Editing an antibody against a Cystobacterineae kinase

The target is a serine/threonine protein kinase from Cystobacterineae, possibly a single domain of it: MFVGESAWVVLDANQTSTSPVTLYEGNIESILEEDLGLLEAPARLYGRVWTSGPQAIIRYYSAQPMNGGDQVPICAVARLGLGQLRKRPESKPGTAIVDSPHAGVYIVNEFR

The starting antibody Fv, with its heavy (H:) and light (L:) chains each numbered sequentially: VH: EVQLQQSGPELVKPGASVKISCKASGYSSFNDYVNWMKQSPEKSLEWIGEINITSGSTTDNQKFKAKATLTVDKSSSTAYMQLKSLTSEDSAVYYCARDDLAYWGQGTSVTVSS VL: DIVLTQSPASLAVSLGQRATISCRASESLTNMFDVELQWYQQKPGQPPKVLIYAGDKLQSGVPARFSGSGSGTDFSLNIHPVEEDDIAMYFCQQSYSYPRTFGGGTKLEIK

In silico complex, binder last:
């Protein structure tokens, strides 16, 4: 676990209640379901998905506060506890089929 | 805090089946998967498989696919593992775990004796 | 399946000194940016308890005298200073791919 703050998110703003969810390589918008530090739900998180490895990775680089704030820079990752986002074996190249539309988002100090 | 409670010890005869339960409480996990492990005396742990308690979807270790069946009762948030056609080689402690093996149940001892 | 080989199988260390346990993976455990390797402590009659995740990250509630290092295929768990409470078995475990696999374990004793 990294230091500090975590919260529930909906992984893909376009697939909020779908199960399973197909994530695509490239940009993604997630929605906070809980406050993440000073970011109040349902703030929108902007990130990128990587699907080429055995598990999917999402890094978030900015957030849009709901109803009027400027975008703010963040460094956060999506995880399922100790591990990354699981993908189903039938995922096609450039995709990651995940079982749940929900995951944890975790603040990190910086990307490595 | 996630707490996992497993069903009690089993003493059974060869050829029988057992069904082990694993119930989560105090649940605030971002992870809906329950994992199952086998630990034989003097051996390392072996991963049996996992089940998503929301969808019922499983990923099984092929080594255990004929031996173990994973199921879930969503209403009680209880995961189950059924072991069938038991032999002495199945005698072990079986664990459930959550959050990618961060939180483990207390273990269920299964002893198969003739 | 990814094989994890731990060494040594048994280790005796004086109180206050450093214990170092190695884990070698048959394949790289790096998924893009992160290592997918955990370290666990297991005392007799108890389930394993996670100490380190993602190679070097300390689990909440675990004393800072535990640390993890390594990359690719070679990983170490360090315990410094060793205390009486550290007598246990230690396992590495990979979450890079399926099936999940564990190392064979290392028994730590106080000499």
């Amino acid at each position: 676990m990294f230091v500090g703050e975590s919260a529930w998110v909906v992984l893909d703003a376009n697939q909020t209640s779908t199960s399973p969810v197909t994530l695509y390589e490239g940009n993604i918008e997630s929605i906070l379901e809980e406050d993440l530090g000073l970011l109040e739900a349902p703030a929108r998180l902007y990130g990128r998905v990587w699907t080429s490895g055995p598990q999917a990775i999402i890094r978030y680089y900015s957030a849009q506060p709901m109803n009027g704030g400027d975008q703010v820079p963040i460094c956060a990752v999506a995880r399922l506890g100790l591990g990354q986002l699981r993908k189903r074996p039938e995922s096609k190249p450039g995709t990651a089929i995940v079982d749940s539309p929900h995951a944890g988002v975790y603040i990190v100090n910086e990307f490595r | 805090e996630v707490q996992l409670q497993q069903s009690g010890p089993e003493l059974v005869k060869p050829g029988a089946s057992v069904k082990i339960s694993c119930k989560a409480s105090g649940y605030s996990s971002f992870n809906d998967y329950v994992n199952w492990m086998k630990q034989s005396p003097e051996k390392s742990l072996e991963w049996i498989g996992e089940i998503n308690i929301t969808s019922g979807s499983t990923t099984d270790n092929q080594k255990f696919k004929a031996k173990a069946t994973l199921t879930v009762d969503k209403s009680s948030s209880t995961a189950y593992m059924q072991l069938k056609s038991l032999t002495s080689e199945d005698s072990a402690v079986y664990y459930c775990a959550r959050d990618d093996l961060a939180y483990w149940g207390q273990g269920t001892s299964v002893t198969v004796s003739s | 399946d990814i094989v994890l080989t731990q060494s040594p199988a048994s280790l005796a260390v004086s109180l206050g000194q450093r214990a170092t346990i190695s884990c070698r993976a048959s394949e790289s455990l790096t998924n893009m940016f992160d290592v997918e390797l955990q370290w666990y402590q297991q005392k007799p009659g108890q389930p394993p308890k996670v100490l380190i995740y993602a190679g070097d990250k300390l689990q909440s509630g675990v004393p800072a005298r535990f640390s993890g290092s390594g990359s690719g295929t070679d990983f170490s768990l360090n315990i410094h200073p060793v205390e009486e409470d550290d007598i246990a078995m230690y396992f590495c475990q990979q979450s890079y791919s399926y099936p999940r696999t564990f190392g064979g374990g290392t028994k730590l004793e106080i000499k």

Every complex here is a model, and every binding outcome is a prediction drawn from it rather than a measurement.

The first candidate combines H:D100F, L:F33L and L:D56S. In CDR-H3, H:D100 rests on the target's L82 and hydrogen-bonds to the G83 backbone (target residues carry no prefix). L:F33 in CDR-L1 lies against W50, I57 and R59, and L:D56 in CDR-L2 pairs with R112. The edits yield a binder predicted to grip far less firmly than the start. No reliable pose emerges, so losing two acidic anchors is only a possible explanation.

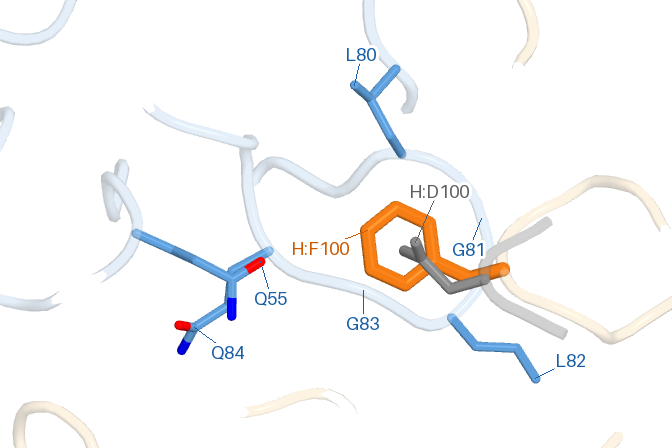
H:D100F beside L82 and G83, with the old side chain gray, the new one orange and target residues blue. Each close-up shows one of several predicted models, with close polar atoms joined by dashes; the text goes by what most predictions agree on, which may be fewer bonds.

The next candidate tries H:N31L in CDR-H1, with H:N52W and H:S55T in CDR-H2. H:N31 hydrogen-bonds to the L80 backbone, H:N52 grazes D99, and H:S55 has no stable partner. Modeling suggests better binding, and this becomes the working design. H:L31 meets W8 and H102, H:W52 spreads across L80, D99 and S100, and H:T55 brushes S19. Nearby, H:S57 and H:T58 gain hydrogen bonds to R88. Burying more surface probably outweighs the lost backbone bond.

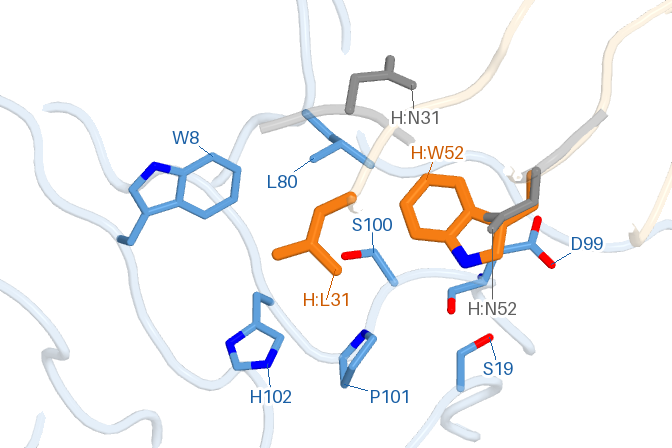
H:N31L and H:N52W near W8, L80, D99 and H102, with the old binder laid onto the new pose.

H:Y33R and L:F33M replace two aromatics: the CDR-H1 tyrosine that touches R86 and hydrogen-bonds to D99, and the phenylalanine on W50, I57 and R59. With both made, predicted binding is far poorer. H:R33 reaches the L80 backbone but sits close to R86, where the positive charges likely repel. L:M33 leaves the old patch for R112.

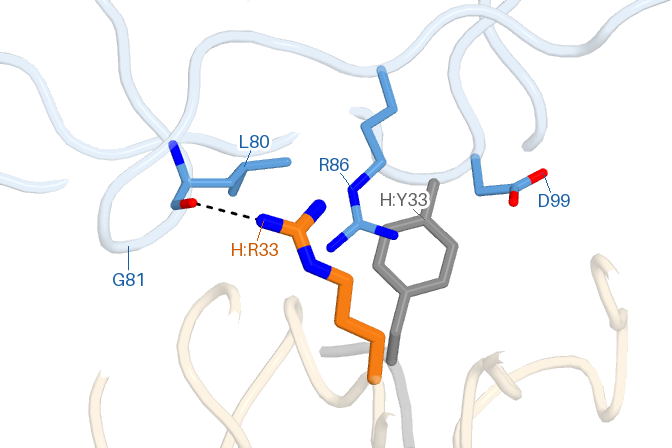
H:Y33R among L80, G81, R86 and D99.

H:T54H, H:D100E and L:Y53N come next. H:T54 has no steady contact, H:D100 now holds G81, L82 and G83 and forms a salt bridge with R86, and the framework residue L:Y53 covers R79 and L82. The resulting binder is expected to hold less firmly than the working design. H:H54 finds no partner, H:E100 keeps the salt bridge but loses the G83 hydrogen bond, and L:N53 hardly reaches the target. A longer acid may fit poorly, or the missing ring may be the cost.

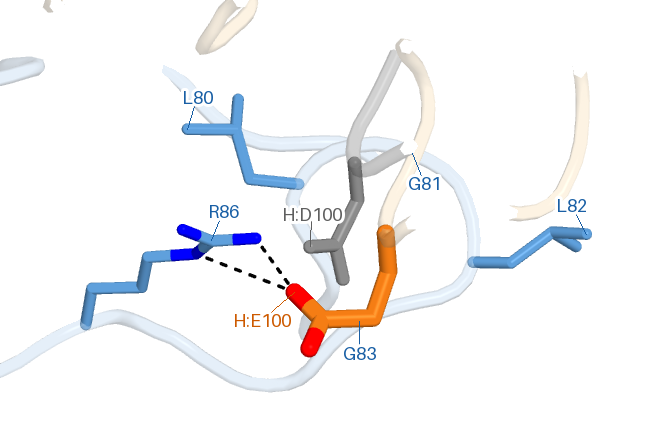
H:D100E beside L82, G83 and R86.

Another candidate shrinks three side chains through H:E50S, H:T55S and H:L101A. H:E50 in CDR-H2 forms a salt bridge with R86, while H:T55 skims S19 and H:L101 skims L82 and R86. The calculation points to poorer binding. Neither serine holds a contact, and although H:A101 settles on L82, the pose shifts and H:Y33 loses R86 and D99. The salt bridge may have helped position the heavy chain.

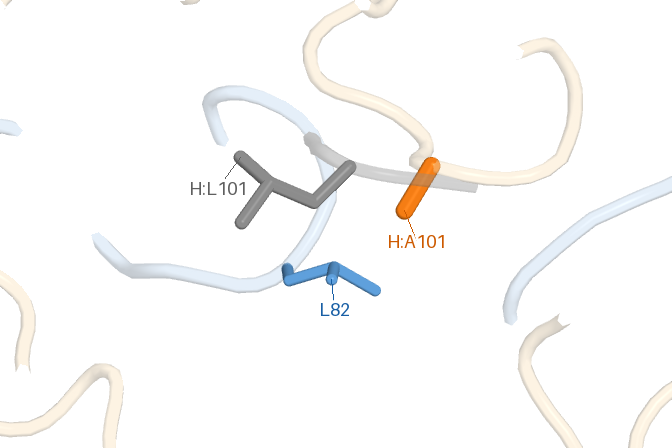
H:L101A beside L82, with the old binder laid onto the new pose.

H:W52N takes the tryptophan off L80, D99 and S100. It comes with H:D99S and L:Q38I, whose original residues only graze the target around L82. If these edits are made, binding is likely to be poorer. H:N52 barely reaches D99, H:S99 remains marginal, L:I38 has no stable contact, and H:T58 loses its bond to R88. The missing indole surface is the likeliest cause.

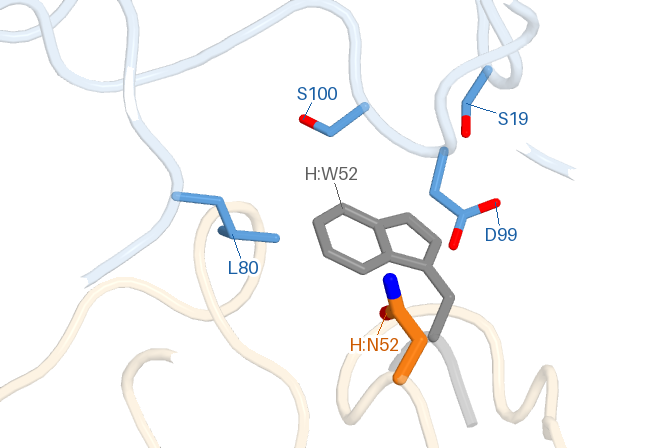
H:W52N near S19, L80, D99 and S100.

H:D100Q removes the charge facing R86, L:F33L changes the ring on W50, I57 and R59, and L:Y98K replaces a CDR-L3 tyrosine lying lightly against R86 and K87. Together they give a far weaker predicted grip, with no trustworthy pose to inspect. Removing an acid and adding a lysine near basic target residues is plausibly a bad electrostatic trade.

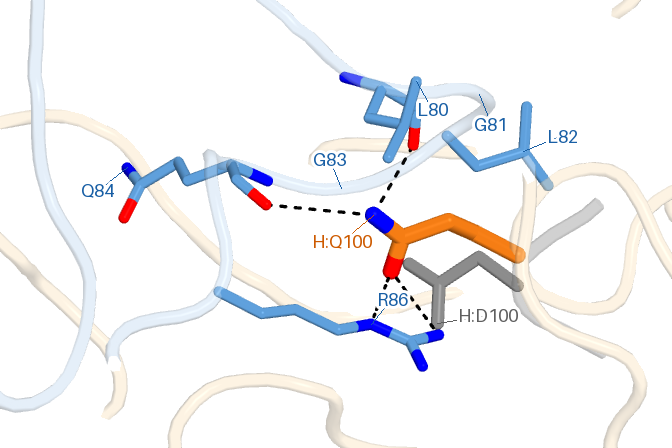
H:D100Q beside L82, G83 and R86.

The following candidate carries H:L31M, H:D100H and L:D34N. H:L31 touches W8 and H102, H:D100 binds G83 and R86, and L:D34 in CDR-L1 hydrogen-bonds to Q84. Modeling suggests far poorer binding. H:M31 keeps only H102, H:H100 touches L82 and G83 without either polar bond, and L:N34 just brushes I57 and Q84. The loss of these polar links probably matters most.

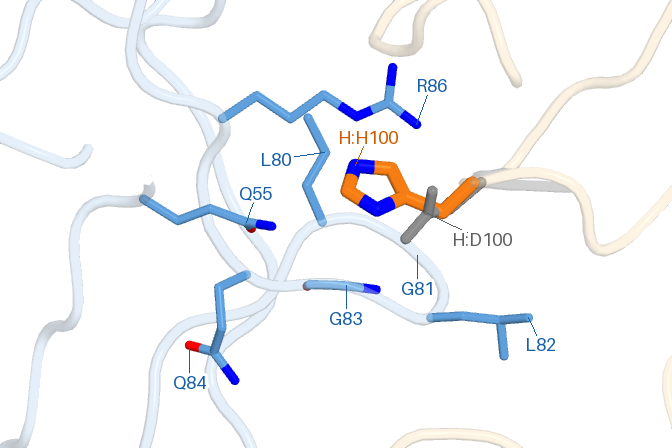
H:D100H among L82, G83, Q84 and R86.

L:N31W, L:F33G and L:D34E remodel CDR-L1, where L:N31 touches P54 and I57, L:F33 covers W50, I57 and R59, and L:D34 bonds to Q84. With these edits, binding is expected to improve, and all three enter the working design. L:W31 lies across W50, S52, G53 and I57, while L:G33 merely grazes R112. L:E34 keeps the Q84 bond and adds a salt bridge to R79. The tryptophan seems to take over part of the phenylalanine's job, and the longer acid reaches a new partner.

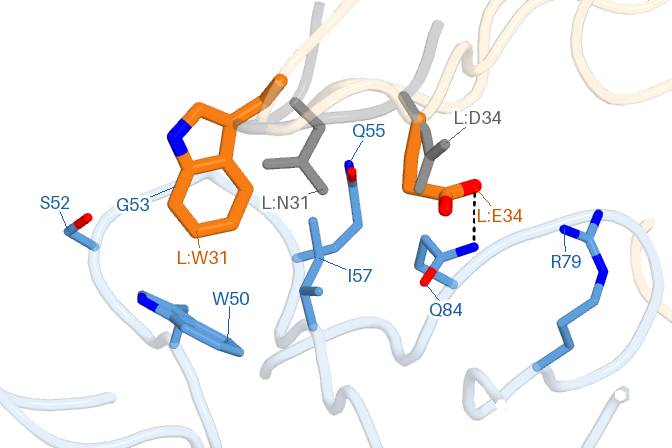
L:N31W and L:D34E near W50, I57, R79 and Q84.

Next are H:S57G and H:T59D in CDR-H2, with L:R100N in CDR-L3. H:S57 hydrogen-bonds to R88, H:T59 rests on P89, and L:R100 sits near the like-charged R86. This binder is predicted to grip less firmly. H:G57 and L:N100 have no steady contacts, H:D59 scarcely touches P89, and H:Y33 loses D99. A looser heavy chain apparently costs more than any relief from repulsion returns.

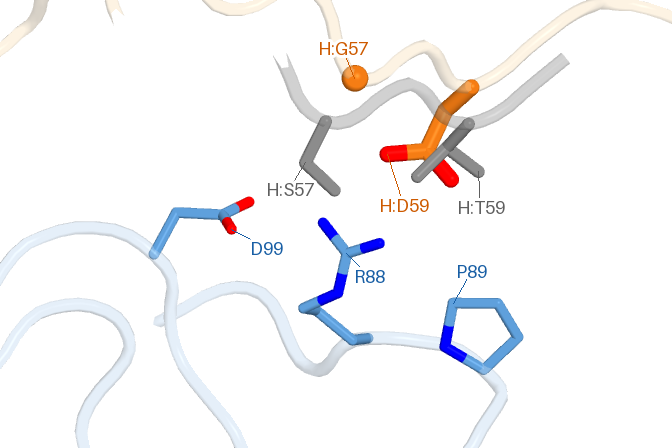
H:S57G and H:T59D near R88, P89 and D99.

H:F30R, H:W52L and L:Q59W follow. H:F30 in CDR-H1 lies against W8, E33 and H102, H:W52 now bonds to S19 while covering D99 and S100, and L:Q59 grazes L82. The prediction is poorer binding, even though H:R30 forms a salt bridge with E33 and L:W59 settles on L82. H:L52 retains only D99, which hints that hydrophobicity alone cannot replace tryptophan's breadth and hydrogen-bonding NH.

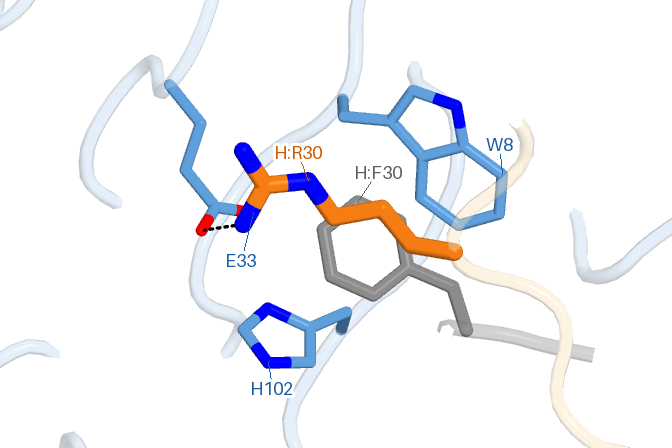
H:F30R beside W8, E33 and H102.

H:F30M replaces that same ring on W8, E33 and H102, while H:D99Y enlarges a CDR-H3 residue that skims G81 and L82. If both are made, binding is likely to be comparable, and the working design stays. H:M30 makes no steady contact and H:Y99 remains peripheral. H:L31 moves from L80 to H102 and H:W52 picks up L80, so neighbors may compensate.

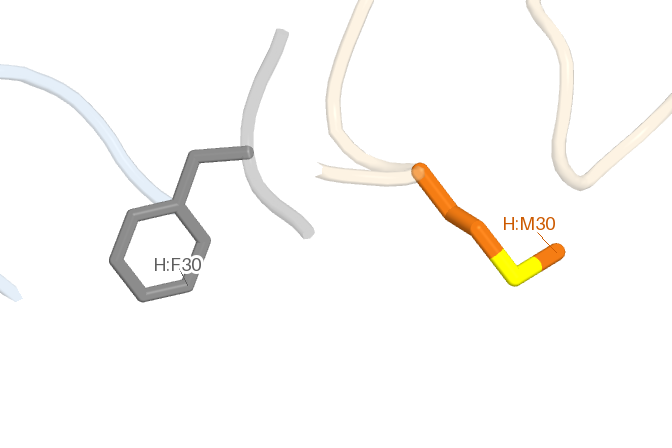
H:F30M, with the old binder laid onto the new pose and no target residue close enough to draw.

In CDR-L3, L:S95Q changes a residue whose backbone bonds to Q55, and L:Y98A removes a ring from R86 and P89. The pair yields about the same predicted grip and is not kept. L:Q95 preserves the bond, which needs no particular side chain. L:A98 loses its contacts, suggesting that this tyrosine contributes little.

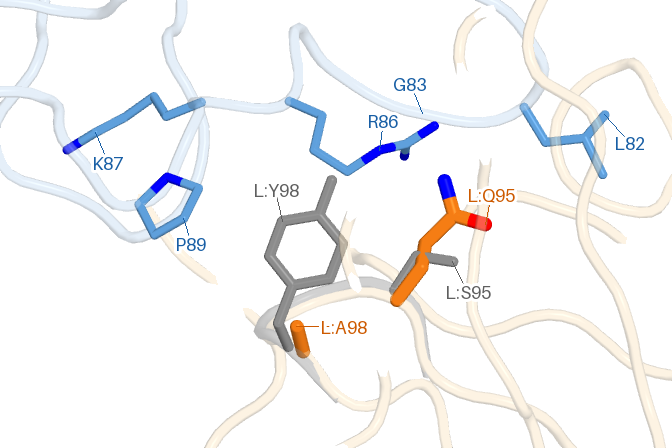
L:S95Q and L:Y98A near L82, R86 and P89.

H:W52N returns with L:W31Q and L:Y96F. H:W52 contacts S19, D99 and S100, L:W31 covers W50, S52, G53 and I57, and L:Y96 touches P54 and bonds to Q55 through its backbone. Modeling indicates poorer binding. L:F96 keeps both interactions, but H:N52 only grazes D99 and L:Q31 holds only I57. The two lost tryptophans are the probable cause.

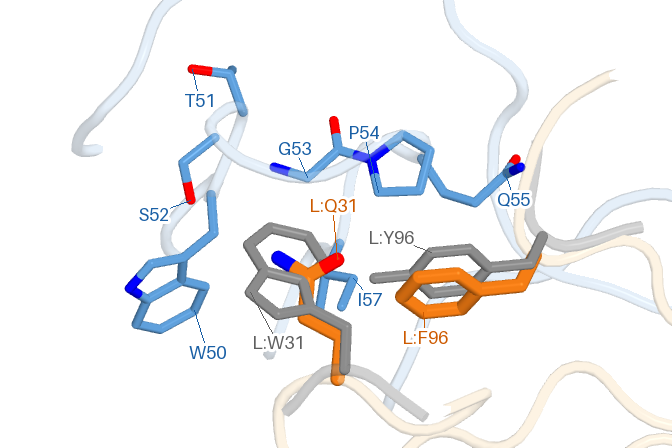
L:W31Q and L:Y96F near W50, P54, Q55 and I57.

H:D100T changes the aspartate that now bonds to the L82 backbone and pairs with R86, and L:S95H changes the serine linked to Q55. With these edits, expected binding is comparable, so the working design stands. H:T100 gives up the salt bridge but hydrogen-bonds to the L80 and L82 backbones, while L:H95 only brushes Q55 and G83. Heavy position 100 may need a compact hydrogen-bonding side chain more than a charge.

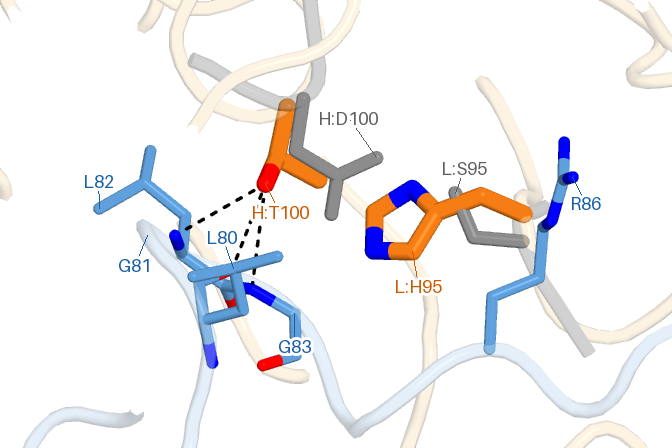
H:D100T beside L80, L82 and R86.

L:W31L trims the residue on W50, S52, G53 and I57, and L:R100W replaces the arginine near R86. They yield a binder predicted to grip more firmly, which becomes the working design. L:L31 nestles against P54, Q55, I57 and Q84, bonding to Q84 through its backbone. L:W100 covers L82 and R86, and L:E36 gains bonds to R79 and Q84. Swapping repulsion for buried surface likely helps, though the two edits cannot be separated.

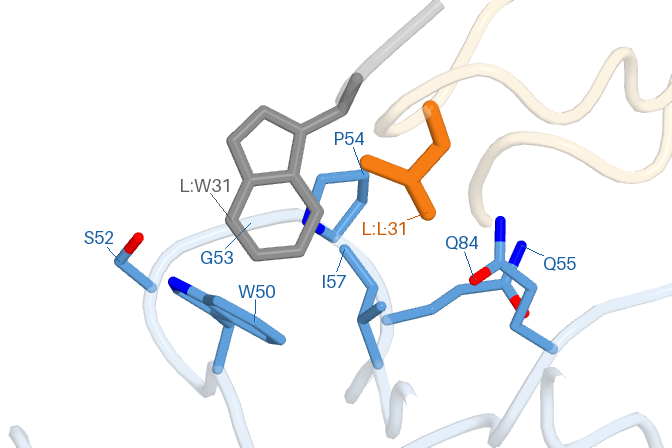
L:W31L among W50, P54, I57 and Q84.

H:E50W and L:E34Y replace the acids paired with R86 and R79, and L:L31W changes the leucine on P54, Q55, I57 and Q84. The calculation suggests far poorer binding. The pose shifts: H:W50 hardly touches D99, L:Y34 lies on I57 and Q84, and L:W31 returns to W50. Since tryptophan was accommodated there earlier, the two broken salt bridges are the stronger suspects.

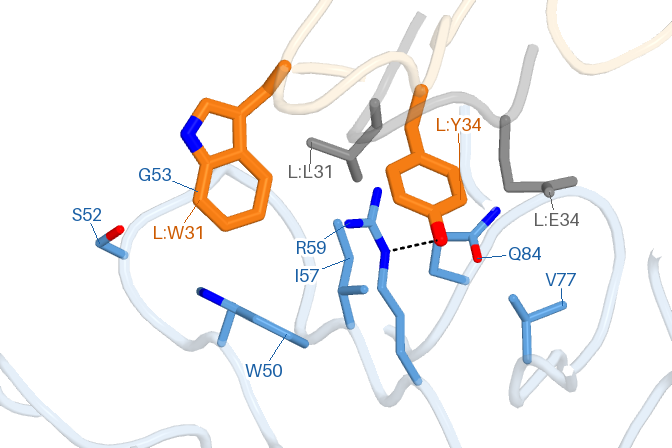
L:L31W and L:E34Y near W50, I57, R59 and Q84.

The best design overall carries H:N31L, H:N52W, H:S55T, L:N31L, L:F33G, L:D34E and L:R100W. It is predicted to bind far better than the start, with a confidently modeled interface.

Its sequence is: VH: EVQLQQSGPELVKPGASVKISCKASGYSSFLDYVNWMKQSPEKSLEWIGEIWITTGSTTDNQKFKAKATLTVDKSSSTAYMQLKSLTSEDSAVYYCARDDLAYWGQGTSVTVSS VL: DIVLTQSPASLAVSLGQRATISCRASESLTLMGEVELQWYQQKPGQPPKVLIYAGDKLQSGVPARFSGSGSGTDFSLNIHPVEEDDIAMYFCQQSYSYPWTFGGGTKLEIK

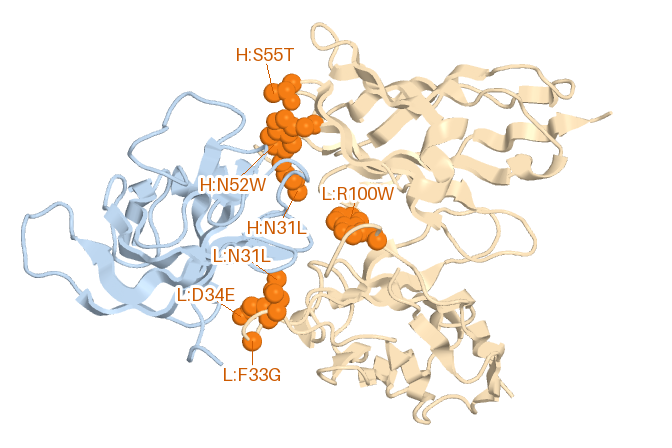
The whole final complex, with the target pale blue, the binder pale orange and side chains that differ from the start as orange spheres.

The predictions favor a binder that surrounds the target's R79 to R88 stretch, pairing its arginines with acids and covering L82. H:E50 and H:D100 face R86, L:E34 and L:E36 face R79, and H:S57 and H:T58 hydrogen-bond to R88. Heavy position 100 appears to suit a short polar side chain, aspartate or threonine, that can bond to the target's backbone.

Around those anchors, the models favor tryptophan at heavy 52 against S19, D99 and S100, tyrosine at heavy 33 between R86 and D99, and tryptophan at light 100 over L82 and R86. Light 31 suits a hydrophobic residue against I57, with leucine in the best design, while L:M32 covers W50. H:F30 and L:Y98 look more replaceable.

The things to avoid are positive charges near R86, loss of the glutamates facing R79 and R86, longer or bulkier residues at heavy 100, and smaller ones at heavy 52. Because every candidate changed several residues at once, these are inferences from patterns in the predictions.